# Designing a nanobody against a beta-barrel assembly-enhancing protease

The target is a beta-barrel assembly-enhancing protease from Methylobacterium oxalidis, possibly just one domain of it. Its binding site is mostly helical, with a patch of alanines and other nonpolar side chains bordered by polar and charged residues.

Target sequence: MTLTRLKKPDAALSEFRRAAELEPDGARYAYVLAVALNSSGQGDQAMAVLKEGLARHPGDRDILSALIAFNRAVGDNGSALAYAERLAAIMPDDRNLATLIQQLREAMPK

Starting nanobody: QVKLQESGGGLVQPGESLTLSCAVSVRISSGDALGWYRQAPGKQREMVASITFGGGTYYLDSVKGRFTVSRDNTKNTVKLQMNSLKPEDTAIYYCNALRVIGGSIYDYWGQGTQVTVSS

All structures and effects here come from computation, not from experiment. Numbering is sequential along each chain, not an antibody scheme, and residues belong to the nanobody unless marked as the target's. Each step modifies the best design so far and is compared with it.

## Step 1

What happens with Y58F in CDR2 and S104R in CDR3?

Prediction: Predicted affinity is about the same, and neither swap is kept. F58 still touches target V74 but loses the hydrogen bond to target N38 and the contact with target F70. R104 reaches further than serine, lying against target M91 and forming a salt bridge with target D94. Gain and loss may cancel.

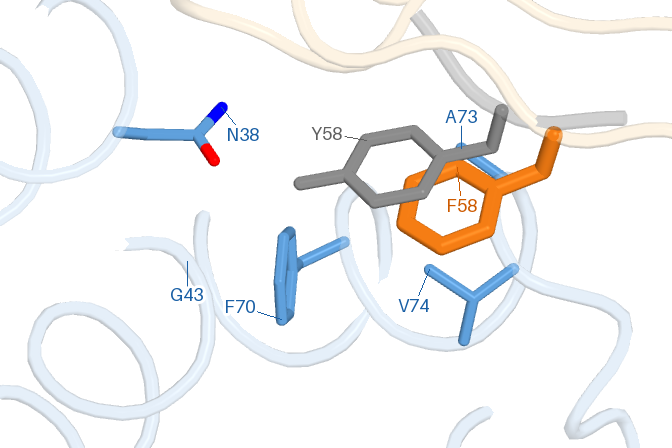
Y58F near target N38, F70 and V74, with the old side chain gray, the new one orange and target residues blue. Here and below, any dashes link polar atoms that lie close in one sampled model; only those that persist from model to model count as bonds in the text.

## Step 2

How does the nanobody fare with S50L in CDR2 and D107P in CDR3?

Prediction: It is predicted to bind far worse, with no reliable docking. S50 hydrogen-bonds to the backbone of target A73, while D107 forms a salt bridge with target R72. Neither replacement can supply those polar interactions, so either could be responsible.

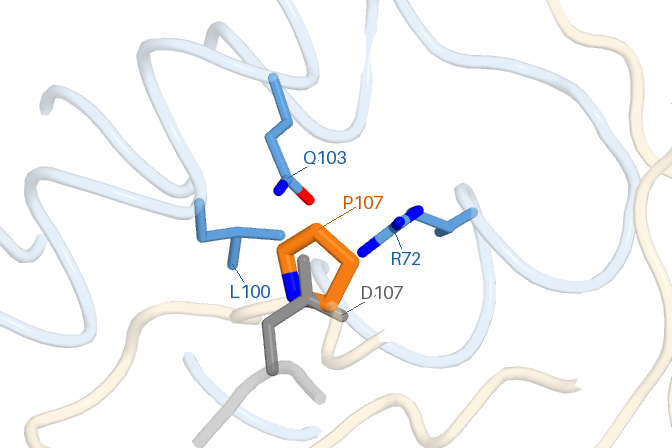
D107P, overlaid on the earlier pose, near target R72, L100 and Q103.

## Step 3

What follows from G54D in CDR2 and G103L in CDR3?

Prediction: Predicted affinity is far lower, and the binding position becomes uncertain. G54 only grazes the target, but the backbone of G103 hydrogen-bonds to target D62 and S65. Glycine allows close approaches and unusual backbone angles, which these larger residues may prevent.

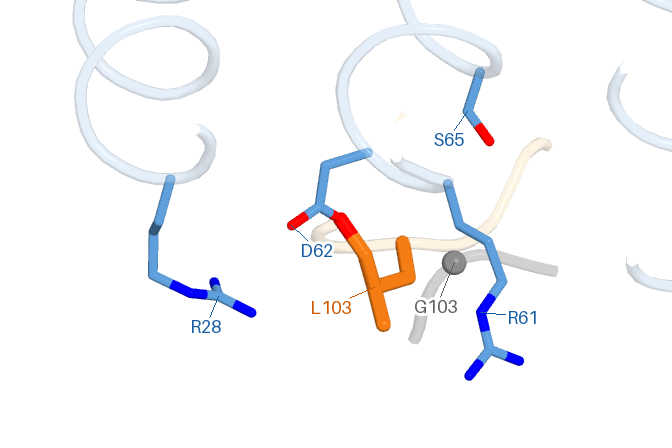
G103L near target R61, D62 and S65.

## Step 4

What is the effect of S50Y and T52W in CDR2, with S104Y in CDR3?

Prediction: The variant is predicted to bind far worse and has no dependable placement. S50 and T52 sit against target A73 and F70 respectively, while S104 makes little contact. Large rings at 50 and 52 may crowd the helix.

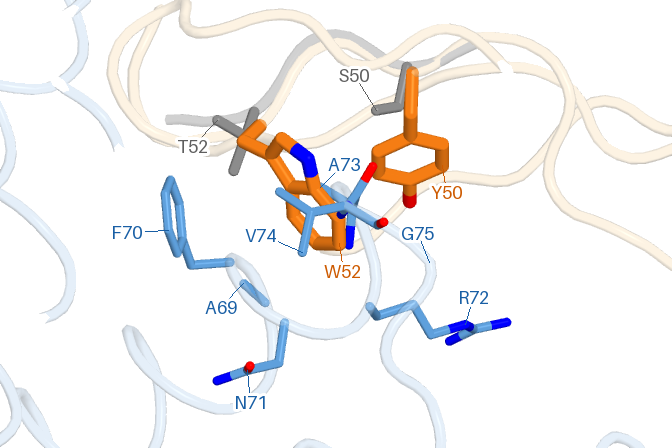
T52W and S50Y, overlaid on the earlier pose, near target F70, A73 and V74.

## Step 5

How do G31T in CDR1, T52L in CDR2 and S104R in CDR3 work together?

Prediction: Predicted affinity is far higher, and all three swaps carry forward. L52 extends threonine's contact with target F70 to target N38 and A69, plausibly covering the nonpolar patch better. R104 again meets target M91 and D94, while position 31 has no lasting contact before or after. No swap is isolated, so the credit belongs to the set.

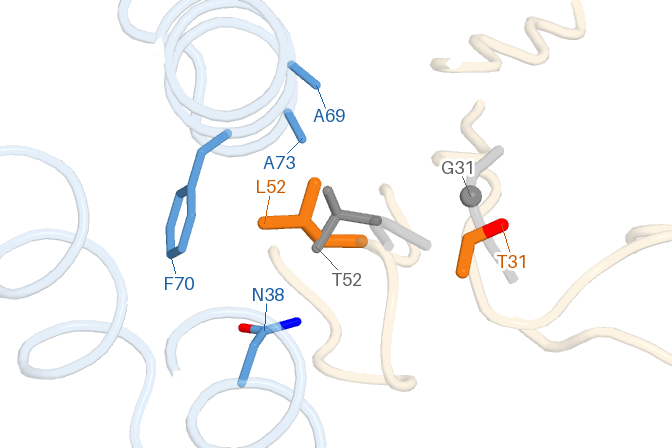
T52L and G31T, with target N38, A69, F70 and A73.

## Step 6

What do L52W in CDR2 and G103D in CDR3 do?

Prediction: The design is predicted to bind far worse. W52 gives up target A69 but reaches target A73 and hydrogen-bonds to target N38. D103 forms a salt bridge with target R61 but loses the backbone bond to target S65. Framework M47 also leaves target A73 and V74, suggesting that the new interactions come with a poorer overall fit.

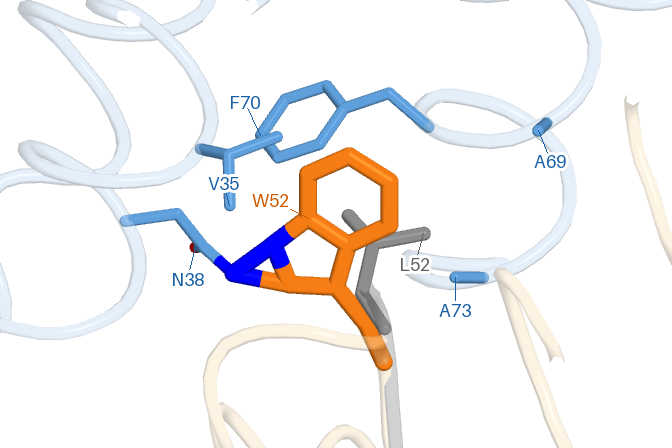
L52W near target N38, A69, F70 and A73.

## Step 7

What happens when CDR2 receives L52F and G54F?

Prediction: Predicted affinity is far lower. F52 retains leucine's partners and adds target A73, while F54, like glycine, only brushes target S39. Between them, F53 loses contact with target V35 and A66, along with its backbone bond to target N38. The added rings probably displace their neighbor.

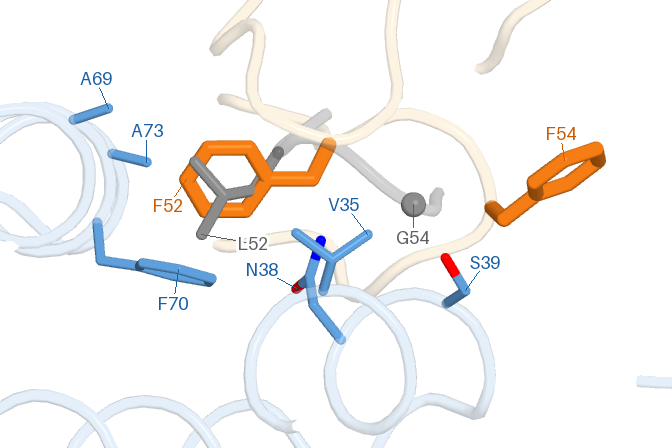
L52F and G54F near target V35, N38, S39 and F70.

## Step 8

How does F53Y in CDR2 fare alongside L98P in CDR3?

Prediction: The pair is predicted to bind far worse, leaving no trustworthy complex. F53 rests on target V35, A66 and A69, where a hydroxyl may be awkward to bury. L98 touches target A69, and proline could both remove that contact and distort the base of CDR3.

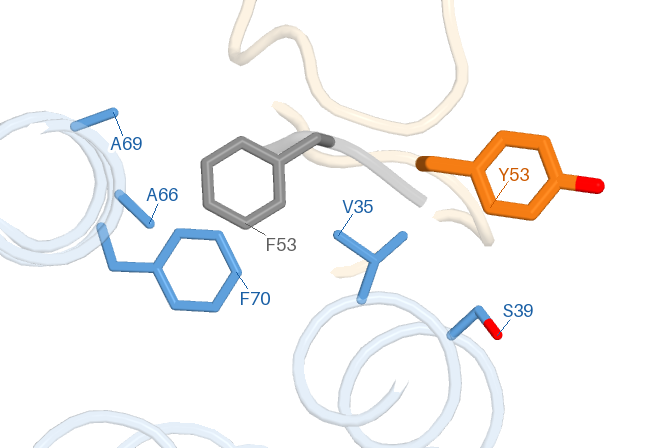
F53Y near target V35, A66, A69 and F70.

## Step 9

What comes of Y58E in CDR2, with G103N and R104G in CDR3?

Prediction: Predicted affinity is far lower, with no convincing binding mode. The swaps remove the ring beside target V74, the glycine bonded to target D62 and S65, and the arginine paired with target D94. Their separate costs cannot be untangled.

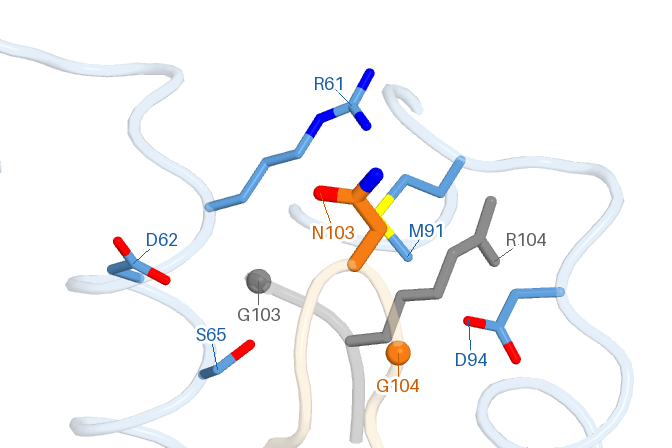
G103N and R104G, overlaid on the earlier pose, near target D62, S65, M91 and D94.

## Step 10

What is the effect of G102S and I105V, both in CDR3?

Prediction: The nanobody is predicted to bind better, and both swaps are kept. S102, like glycine, only skims target D62. The shorter V105 stays against target S65 and trades target I68 for target L100, while the backbone bond from F53 moves from target N38 to S39. A subtle reseating may help, though the contacts offer no clear explanation.

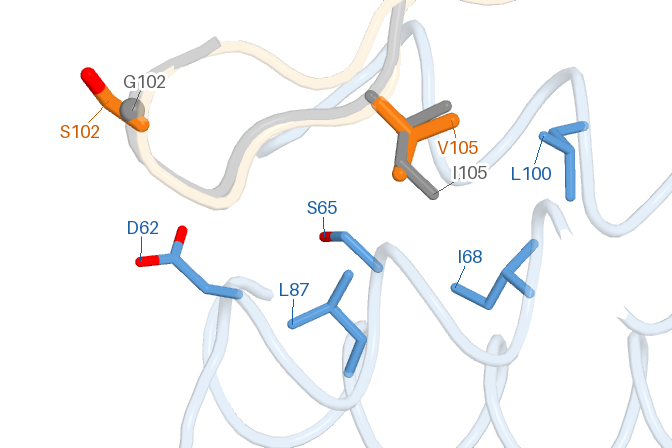
I105V and G102S near target D62, S65, I68 and L100.

## Step 11

What happens with D32V in CDR1 and D107Q in CDR3?

Prediction: Predicted affinity is far lower, and the model finds no secure placement. D32 has only a glancing contact with target Y31, whereas D107 pairs with target R72 and touches target L100. Glutamine is polar but neutral, so the lost salt bridge is a plausible cause, though D32V may contribute.

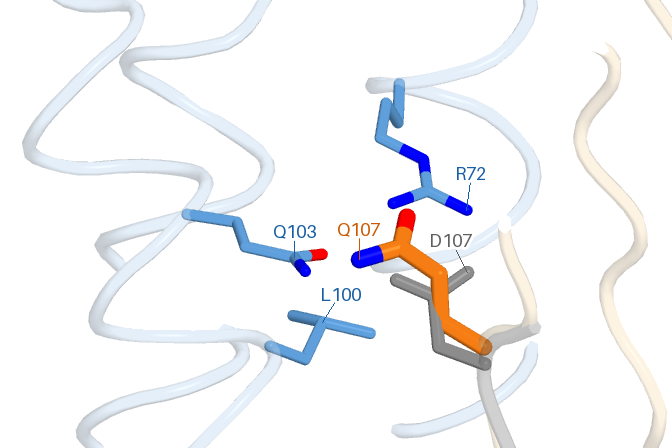
D107Q, overlaid on the earlier pose, near target R72, L100 and Q103.

## Step 12

How does Y58W in CDR2 combine with L98F and G103E in CDR3?

Prediction: This combination is predicted to bind far worse. W58 adds target A73 but loses the hydrogen bond to target N38. F98 spreads from target A69 to I68 and L100. E103 loses glycine's backbone bonds to target D62 and S65 and makes little contact of its own. Extra nonpolar contact apparently fails to offset the lost polar anchors.

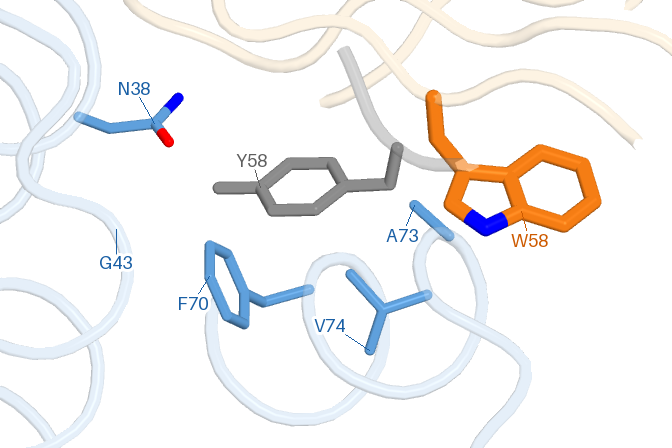
Y58W near target N38, F70, A73 and V74.

## Step 13

What do L98F, V100Q and R104F do in CDR3?

Prediction: Predicted affinity is essentially unchanged, so the best design so far stands. F98 adds target I68, and Q100 touches target S65 as valine does. F104 keeps target M91 but cannot form the salt bridge with target D94. That bridge seems dispensable in this combination, and F98 alone is unlikely to explain step 12.

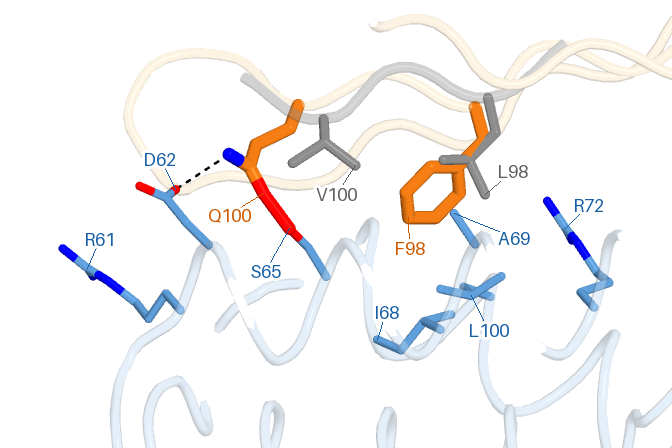
L98F and V100Q near target S65, I68 and A69.

## Step 14

What follows from F53S and Y58F in CDR2?

Prediction: The variant is predicted to bind far worse. F53 lies against target V35, N38, A66 and F70, a surface that the small serine hardly reaches. F58 again loses the hydrogen bond to target N38. Since Y58F is tolerated in step 1, albeit in another setting, removing the ring at 53 is the likelier cause.

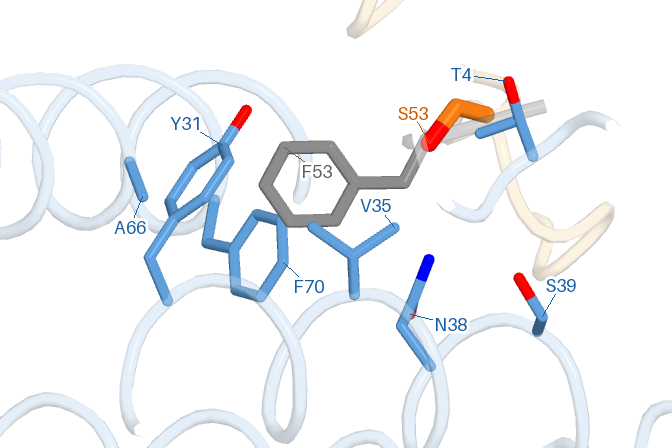
F53S near target V35, N38, A66 and F70.

## Step 15

How does the nanobody respond to L52K in CDR2 and G103D in CDR3?

Prediction: Predicted affinity is far lower. K52 keeps only target A73, losing leucine's contacts with target N38, A69 and F70. D103 preserves the backbone bonds this time and adds a salt bridge with target R61. A charge beside the nonpolar patch probably costs binding, although D103 is not cleared, since every variant replacing G103 is predicted to bind far worse.

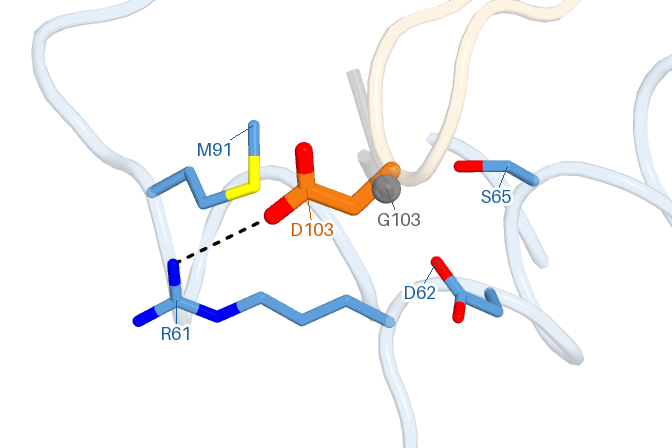
G103D near target R61, D62 and S65.

## Step 16

What is the result of Y106R and D107T in CDR3?

Prediction: The design is predicted to bind far worse and cannot be docked with confidence. Y106R removes the ring resting on target N96, and D107T removes the charge paired with target R72. Proline, glutamine and threonine at 107 all accompany an uncertain pose, which suggests that the acid matters, though none is tested alone.

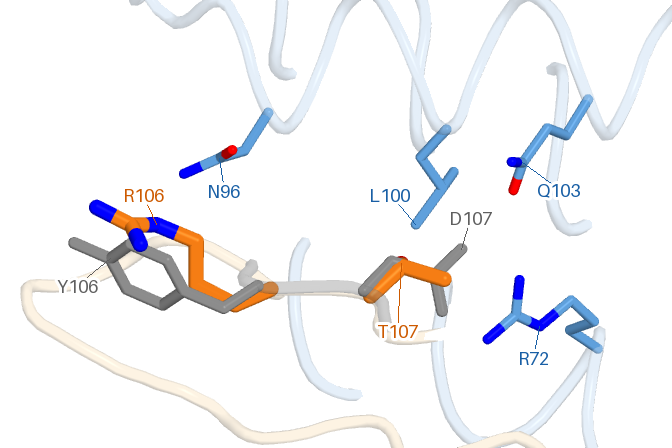
D107T and Y106R, overlaid on the earlier pose, near target R72, N96 and L100.

## Step 17

What happens when CDR1 receives S30G and A33V?

Prediction: Predicted affinity is higher, and both swaps carry forward. Neither S30 nor A33 has a consistent target contact. Now the G30 backbone hydrogen-bonds to target N38, and V33 meets target A69 and A73. T31 joins in, hydrogen-bonding to target Y31 and touching target A66 and F70. Glycine's flexibility and valine's added bulk may together settle CDR1 onto the site, outweighing some lost framework contacts.

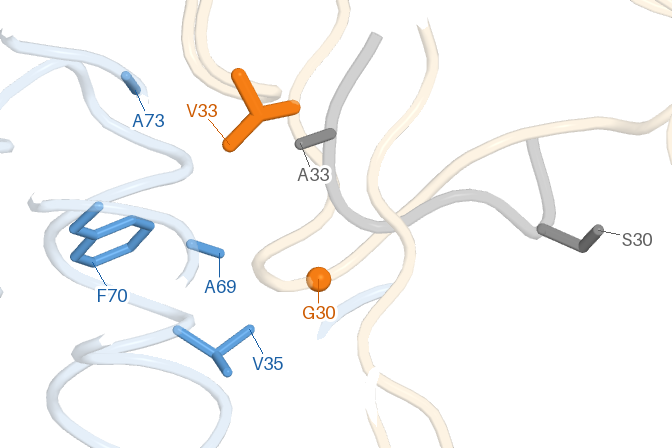
A33V and S30G near target V35, A69, F70 and A73.

## Step 18

How do T31L in CDR1, L52T in CDR2 and V105I in CDR3 fare?

Prediction: The variant is predicted to bind far worse. L31 loses threonine's hydrogen bond and its other contacts, and G30 lets go of target N38. T52 loses target F70 and only grazes target N38 and A73. I105 touches target S65, I68 and L100 just as valine does, so the first two swaps are the likelier causes.

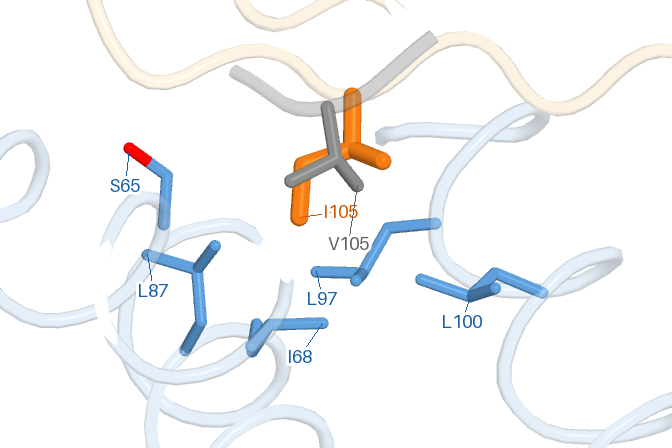
V105I near target S65, I68 and L100.

## What this target wants from a binder

The best design overall comes from step 17 and is predicted to bind far better than the start, with a confidently modelled interface. It carries S30G, G31T, A33V, T52L, G102S, S104R and I105V.

Final nanobody: QVKLQESGGGLVQPGESLTLSCAVSVRISGTDVLGWYRQAPGKQREMVASILFGGGTYYLDSVKGRFTVSRDNTKNTVKLQMNSLKPEDTAIYYCNALRVISGRVYDYWGQGTQVTVSS

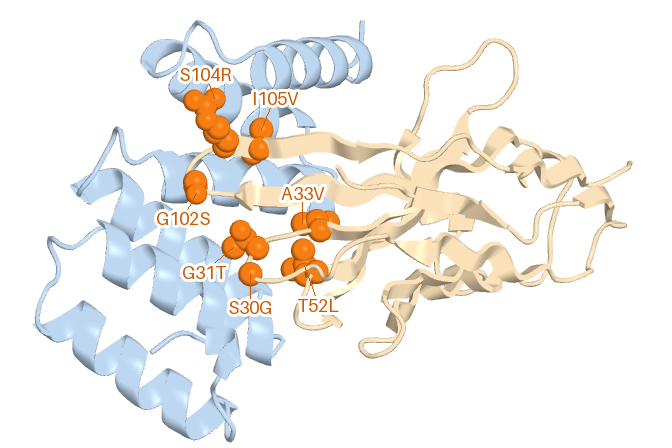
The final complex, with the target pale blue, the nanobody pale orange and side chains that differ from the start as orange spheres.

The predictions favor moderately sized nonpolar side chains over target A69, F70 and A73, supplied by V33 and L52, with L98 alongside. They also favor keeping the ring of F53, although its contacts shift and end at target S39. In CDR1, flexible G30 and small, polar T31 engage target N38 and Y31.

Around this patch, the predictions favor small S50 against the backbone of target A73, glycine at 103 beside target D62 and S65, and acidic D107 opposite target R72, which also hydrogen-bonds to Y37 and N96. V105 supplies compact nonpolar contact with target I68 and L100. Positions 100 and 104 appear more forgiving.

Because the swaps come in groups, the cautions are inferences. The predictions argue against bulk at 50 or 54, rings or a positive charge at 52, proline in CDR3, replacing G103 and neutralizing D107. A new salt bridge or wider contact appears to help little if the existing interface is displaced.